# Side-chain swaps in an antibody Fv against Immunity protein 35

The target was Immunity protein 35 from Chryseobacterium, possibly a single domain of it. The site comprised its N-terminal loop, the following helix and a nearby acidic loop with neighbouring strands.

Target sequence: MNYTQKEILEKAKIILKDLQAKYYNEKNIKGASFEKEKSIHGNENKKLPCWTVLINEPVFNSSIFLYISDEDAEPIYIRSKHKTSEIIKNSDGTYIRK

Starting Fv: VH: QVQLQESGPGLVKPSETLSLTCTVSGFSIIGYRLHWVRQAPGKGLEWLGVIYLSTLVTYNTPFTSRLTISVDTSKNQFSLKLSSVTAADTAVYYCARNRSAPFEHWGQGTLVTVSS VL: EIVLTQSPDFQSVTPKEKVTITCRASQSVGTSLHWYQQKPDQSPKLLIKHATTLESGIPSRFSGSGSGTDFTLTINSLEAEDAATYYCQQKDFGTYTFGQGTKLEIK

Modelled complex:
């Protein structure tokens, strides 16, 4: 593991502030868990060390999963009940859904 | 071209606060862990602490009561303050960065002498 | 807290010889063990990362091996410019530790 849970949770706040904007609430962030060899959505032959951040979505009474690479602490994708979105970083450093 | 450069007073009196600044260029300080390391004359390397994302600090245990590391993003700088210094704090002080790799970039180092 | 113990502390060596330096961790660090070279009055320079991976620009005479608690840096056919102090380093739970160093001198 290159990053600690504490580091990953702090990074998740930054990412989620960008992605959720006015709907961001850090109380919805419940924790992070690590997998050494996680298969990447849409590319099942590639595995990497990855953190999964669990976020509550109270409006729909569901869970959101944010996936962050342990190689560089950068987000890969975010998954809700009905949608999976790749995350990219704009030229100004802001995270957006692709 | 990634650069880190330490600056600050070369002489500090006992019981006072040692204050150093690392000025960086060629990268965003938010994206990296930013470290302070020191080396007393003729001795080995001693890790002091790290700051990540401007807010998350971890200090080496002997220094937790005396050490403050902070970031000024508007100046592209991070800083070290070590309070209540003694002669044992005389050392060359280095700043360094890492991400997933170990410390691939270091400053040149600056000697700080603690003396009356 | 993880302690890194290097061996030897000092070694006088002949050019062209094979040199082996060891680093022992008090607890397993997996492959999260890195090696640095420091010449007098210079900043440390990264040689080997993740126990075995050579940093870009480092001569192939340097190699690293080991995992868990026991690690080795090898200089295969020592050159005069390799006279320096060598440090191992590890990360554990957001903290970083250096070994005490191994100084190599040329006979």
């Amino acid at each position: 593991m290159n990053y600690t849970q504490k580091e990953i949770l702090e990074k998740a706040k930054i990412i989620l502030k960008d992605l959720q904007a006015k709907y961001y609430n850090e109380k919805n962030i419940k924790g992070a868990s690590f997998e050494k060899e996680k298969s990447i959505h849409g590319n099942e032959n590639k595995k990497l060390p990855c953190w999964t951040v669990l976020i509550n979505e109270p409006v729909f009474n569901s869970s959101i999963f944010l996936y962050i690479s342990d190689e560089d602490a950068e987000p890969i994708y975010i998954r809700s009940k009905h949608k999976t979105s790749e995350i990219i970083k704009n030229s100004d450093g802001t995270y957006i859904r692709k | 071209q990634v650069q880190l450069q330490e600056s600050g007073p070369g002489l500090v009196k006992p019981s006072e606060t040692l204050s150093l600044t690392c000025t960086v260029s060629g990268f965003s300080i938010i994206g990296y862990r930013l470290h302070w390391v020191r080396q007393a004359p003729g001795k080995g390397l001693e890790w002091l602490g790290v700051i990540y994302l401007s807010t998350l600090v971890t200090y080496n245990t002997p220094f937790t009561s005396r050490l403050t590391i902070s970031v000024d993003t508007s100046k592209n700088q991070f800083s070290l303050k070590l309070s209540s210094v003694t002669a044992a704090d005389t050392a060359v002080y280095y700043c360094a960065r890492n991400r997933s790799a170990p410390f691939e970039h270091w400053g040149q180092g600056t000697l700080v002498t603690v003396s009356s | 807290e993880i302690v890194l113990t290097q061996s030897p502390d000092f070694q006088s060596v002949t050019p062209k010889e094979k040199v082996t330096i060891t680093c022992r961790a008090s607890q397993s660090v997996g492959t999260s063990l890195h090696w640095y070279q420091q010449k007098p009055d210079q900043s440390p320079k990264l040689l080997i990362k993740h126990a075995t991976t050579l940093e870009s620009g480092i001569p192939s005479r340097f190699s690293g091996s080991g995992s868990g608690t026991d690690f080795t840096l090898t200089i295969n056919s020592l050159e005069a410019e390799d006279a320096a102090t060598y440090y191992c380093q590890q990360k554990d739970f957001g903290t970083y530790t250096f070994g005490q160093g191994t100084k190599l001198e040329i006979k």

The structures and binding effects described here, however plausible, were computed and never measured. Binder residues carry H: for the heavy chain or L: for the light chain, target residues have no prefix, and numbering runs sequentially along each chain. Each mutant was built on and compared with the baseline, the best design up to that point.

## 1. Mutant at H:33 and H:52

Swapping R to V at position H:33 and Y to K at position H:52 rendered the binder far less potent in predicted binding. H:R33, in CDR-H1, had formed a salt bridge with E7, hydrogen-bonded to the N2 backbone and rested against Y3. H:Y52, in CDR-H2, had lain against E7. The mutant could not be placed reliably, and the two effects could not be separated.

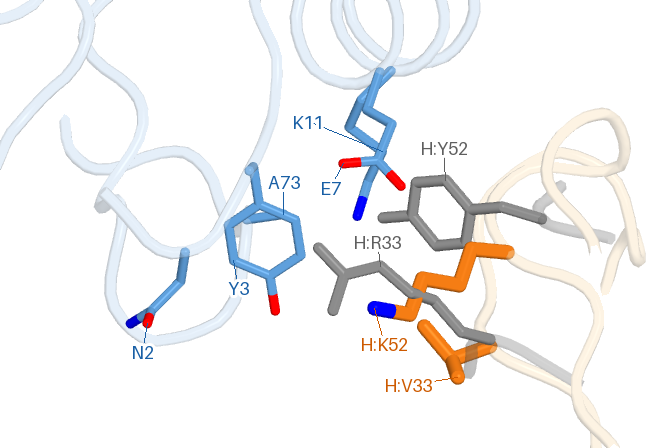
R to V at H:33 and Y to K at H:52 near N2, Y3 and E7, with old side chains gray, new ones orange and target residues blue. Throughout, dashed lines are the polar contacts of just the one model drawn; some don't hold up in repeat predictions, and the text doesn't count them.

## 2. Mutant at H:33

Predicted binding with R to W at position H:33 worsened sharply. No dependable binding geometry emerged. Tryptophan offered bulk but no positive charge for E7, a likely reason for the loss.

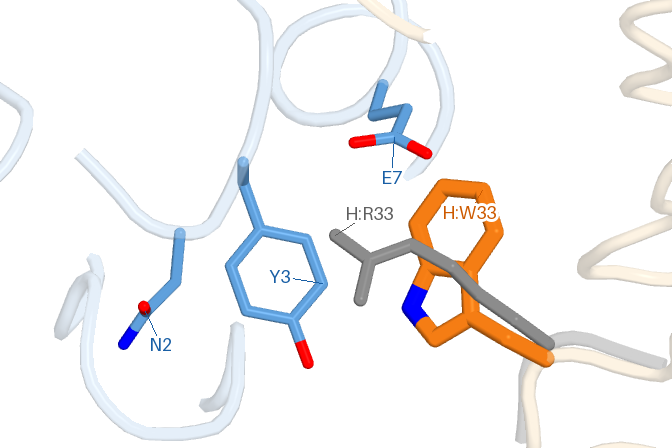
R to W at H:33, laid onto the baseline pose beside N2, Y3 and E7.

## 3. Mutant at H:33

With Y replacing R at position H:33, computed affinity seemed far lower than the baseline's. The pose was again uncertain. A smaller ring with a hydroxyl apparently could not replace arginine's combined salt bridge and hydrogen bond either.

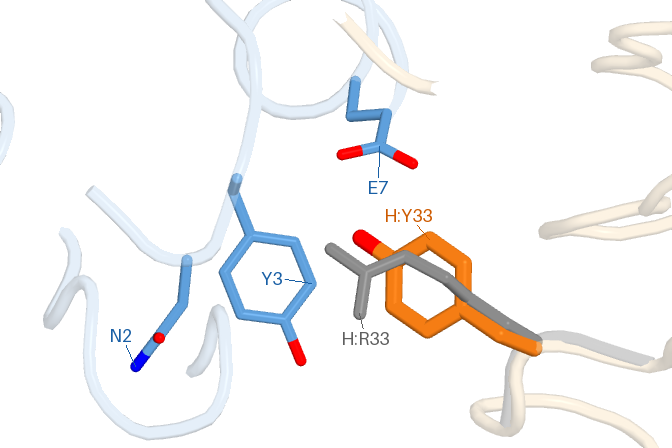
R to Y at H:33, overlaid on the baseline pose with N2, Y3 and E7.

## 4. Mutant at H:56

Modelled binding after L to W at position H:56 was, tentatively, much reduced. This CDR-H2 leucine had sat against K6 and E7 on the helix. The indole may have been too large for that surface, though there was no trustworthy structure to confirm it.

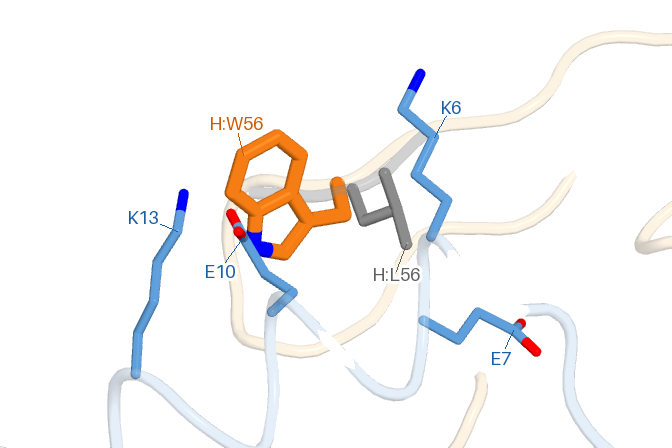
L to W at H:56, laid onto the baseline pose near K6, E7, E10 and K13.

## 5. Mutant at H:33 and L:94

Swapping R to S at position H:33 and G to L at position L:94 left a far weaker predicted binder. Its placement was unresolved. L:G94, in CDR-L3, had only grazed T4. Losing the arginine could have sufficed, given mutants 2 and 3, so the leucine's effect remained unknown.

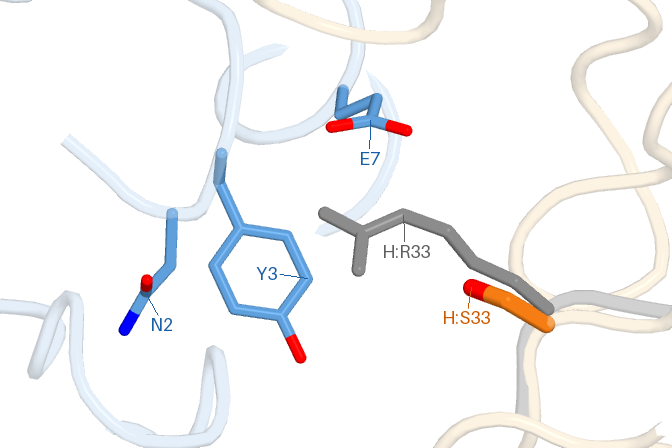
R to S at H:33, superimposed on the baseline pose with N2, Y3 and E7.

## 6. Mutant at H:100

Predicted binding with S to G at position H:100 improved. The CDR-H3 serine had leaned on E71 and hydrogen-bonded to its backbone, whereas glycine used its own backbone to bond with N2. Glycine's conformational freedom may have let the loop settle better against the target's N-terminus. This mutant became the baseline.

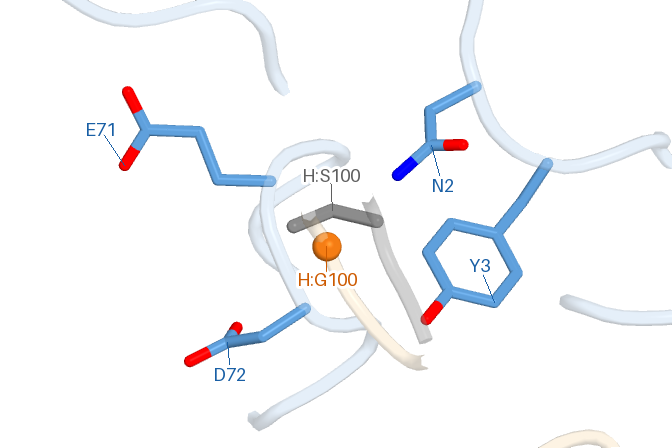
S to G at H:100 among N2, Y3, E71 and D72.

## 7. Mutant at H:56 and L:91

With L to A at position H:56 and K to S at position L:91, computed affinity appeared to fall far below the baseline's. H:L56 had covered K6, E7 and E10, while L:K91 in CDR-L3 had touched N2 and hydrogen-bonded to its backbone. Shorter side chains probably fell short of these partners, but the model was unreliable and neither swap was isolated.

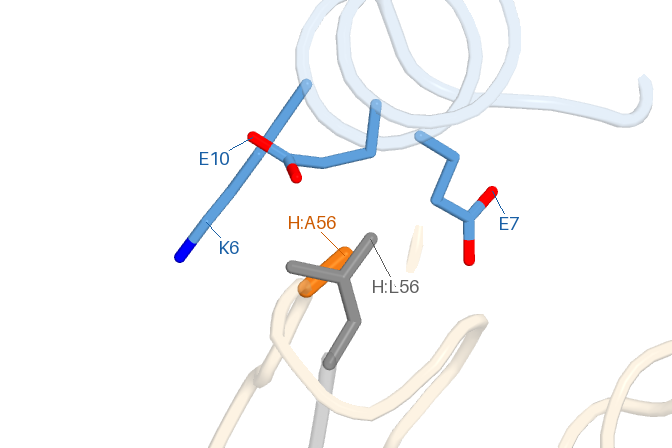
L to A at H:56 facing K6, E7 and E10.

## 8. Mutant at H:31 and L:94

Modelled binding after G to D at position H:31 and G to T at position L:94 was tentatively improved. H:G31, in CDR-H1, had lacked a consistent partner. The aspartate formed a salt bridge with K89, although it also approached the like-charged E74. H:D31 looked the likelier contributor, since L:T94 merely brushed T4 and E7, but neither was tried alone. Both entered the baseline.

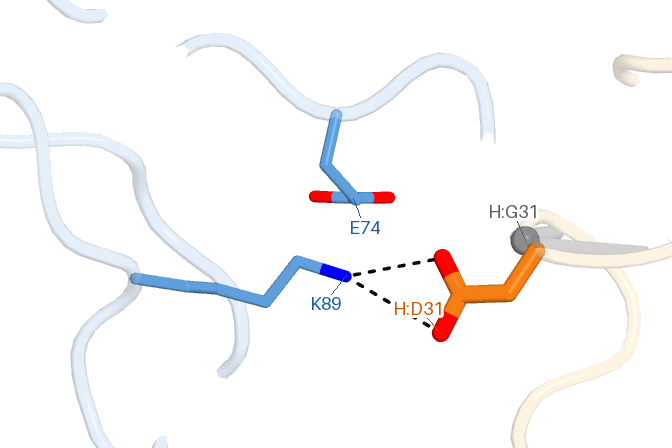
G to D at H:31 with E74 and K89.

## 9. Mutant at H:100

Swapping G to P at position H:100 rendered the binder less potent in predicted binding. Glycine had by now only skimmed N2, while proline packed against both N2 and Y3, so contacts alone did not explain the loss. Proline's rigid backbone may have hindered a loop shape that glycine allowed.

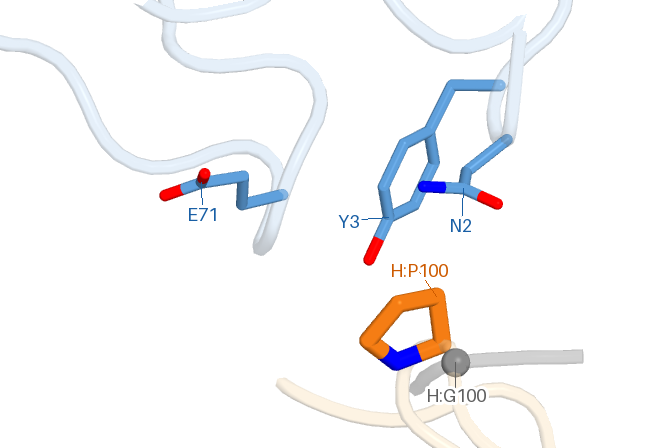
G to P at H:100 near N2, Y3 and E71.

## 10. Mutant at H:52

Computed binding with Y to A at position H:52 worsened greatly. The tyrosine had lain against Y3 and E7, and without it no convincing complex was found. A methyl group presumably left that space unfilled.

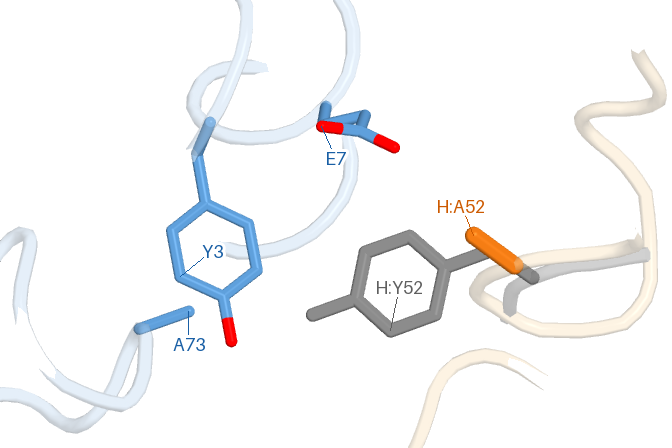
Y to A at H:52 beside Y3, E7 and A73.

## 11. Mutant at H:52

The Y to D swap at position H:52 seemingly gave much lower predicted affinity than the baseline. The binder's orientation was uncertain. Besides removing the ring, the swap would have put a negative charge near E7, possibly adding repulsion.

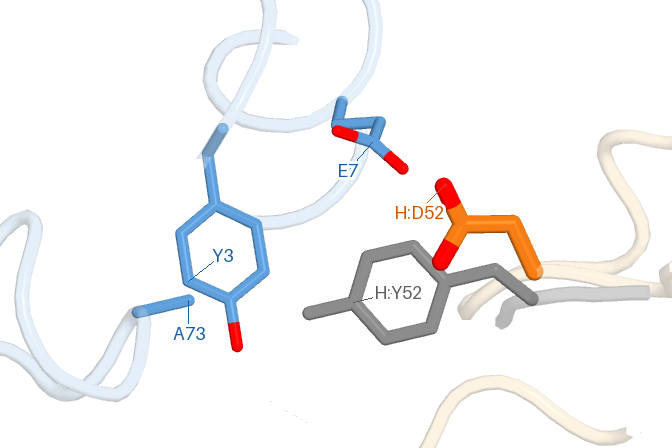
Y to D at H:52, laid onto the baseline pose with Y3, E7 and A73.

## 12. Mutant at H:52 and H:56

Expected binding after Y to M at position H:52 and L to H at position H:56 was, provisionally, greatly reduced. The original pair had spanned Y3, K6, E7 and E10, and the mutant yielded no credible pose. Flexible methionine may have replaced the ring poorly, or polar histidine the leucine, or both.

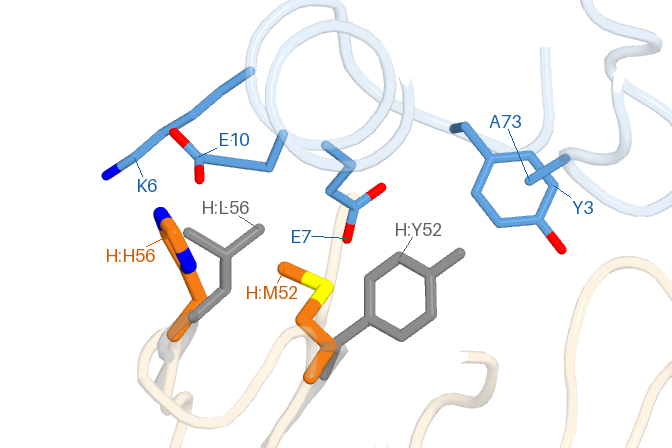
Y to M at H:52 and L to H at H:56 around Y3, K6, E7 and E10.

## 13. Mutant at H:99

Swapping R to N at position H:99 made the binder far less potent in modelled binding. The CDR-H3 arginine had formed a salt bridge with E74, rested on D72 and hydrogen-bonded through its backbone to N2 and Y3. Asparagine kept only the bond to Y3, suggesting that the acidic loop called for length and positive charge.

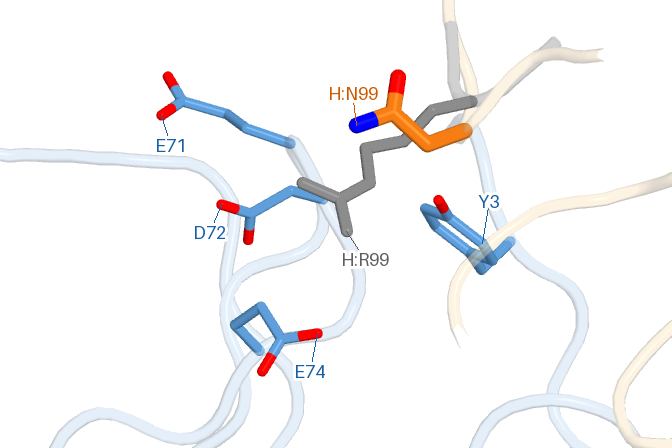
R to N at H:99 with Y3, E71, D72 and E74.

## 14. Mutant at L:93

Predicted binding with F to R at position L:93 improved. The CDR-L3 phenylalanine had scarcely reached T4, whereas arginine lay against it. No salt bridge appeared, so the gain may have come from a long, flexible, polar side chain fitting this polar spot better. The swap joined the baseline.

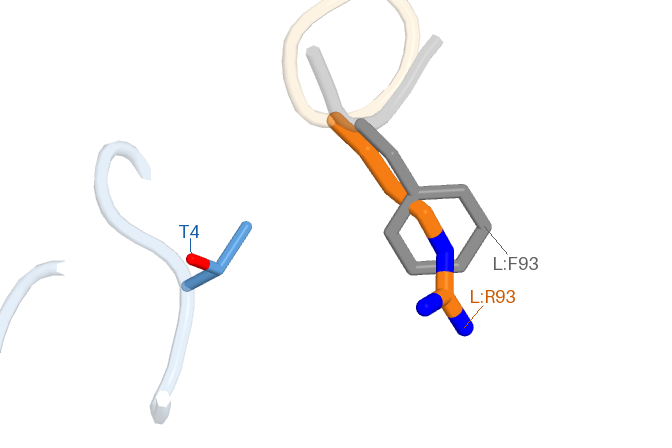
F to R at L:93 next to T4.

## 15. Mutant at H:52

With Y to F at position H:52, computed affinity seemed about the same as the baseline's. Phenylalanine preserved the packing against Y3 and E7, implying that the ring mattered and the hydroxyl added little. The baseline kept tyrosine.

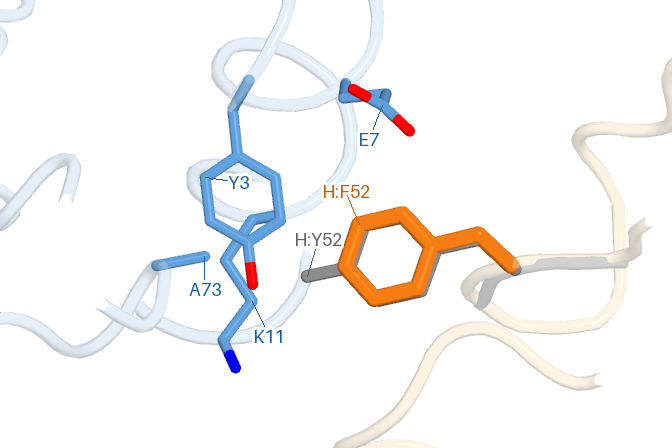
Y to F at H:52 among Y3, E7, K11 and A73.

## 16. Mutant at H:52 and H:99

Modelled binding after Y to F at position H:52 and R to Q at position H:99 was tentatively reduced. The ring's contacts held, and its swap had been neutral alone, which pointed to H:Q99. Glutamine still lay against D72, and its backbone bonded to Y3 instead of N2, but the E74 salt bridge and the hydrogen bond to the D72 backbone were gone. A neutral amide again seemed a poor substitute for arginine.

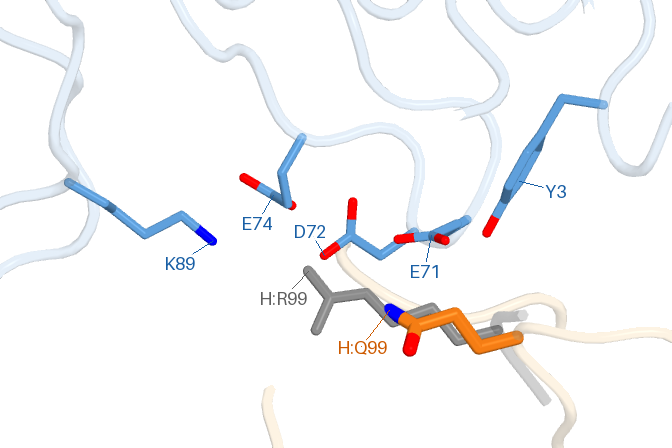
R to Q at H:99 near Y3, D72 and E74.

## The best design and what the target favored

Mutant 14 was the best overall, with far better predicted binding than the start. It carried G to D at H:31, S to G at H:100, F to R at L:93 and G to T at L:94.

Final Fv: VH: QVQLQESGPGLVKPSETLSLTCTVSGFSIIDYRLHWVRQAPGKGLEWLGVIYLSTLVTYNTPFTSRLTISVDTSKNQFSLKLSSVTAADTAVYYCARNRGAPFEHWGQGTLVTVSS VL: EIVLTQSPDFQSVTPKEKVTITCRASQSVGTSLHWYQQKPDQSPKLLIKHATTLESGIPSRFSGSGSGTDFTLTINSLEAEDAATYYCQQKDRTTYTFGQGTKLEIK

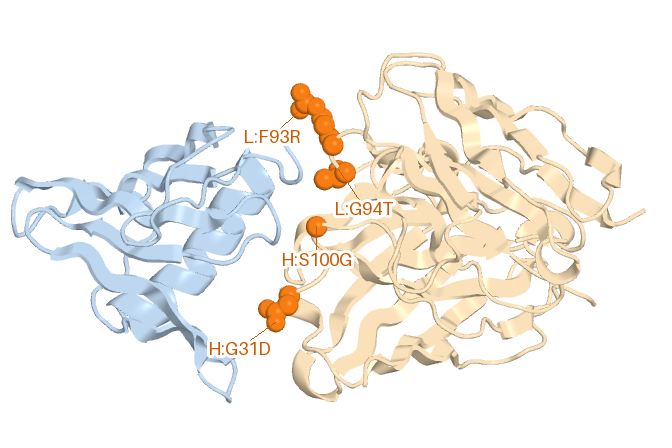
The whole final complex, with the target pale blue, the binder pale orange and side chains that differ from the start as orange spheres.

The predictions favored two arginines facing the target's glutamates, H:R33 at E7 and H:R99 at E74, each also bonding to the target's backbone. They favored an aromatic ring, Y or F, at H:52 and a medium-sized aliphatic leucine at H:56. H:L53 covered E10, K11 and I14, and L:K91 bonded to N2, though neither was tested individually. Around this core, the preferred choices were glycine at H:100, arginine at L:93 against T4, and H:D31 near K89 in combination with L:T94.

The predictions argued against neutral replacements for either heavy-chain arginine, removal of the ring at H:52, tryptophan at H:56, shortening H:56 and L:91 together, and proline at H:100.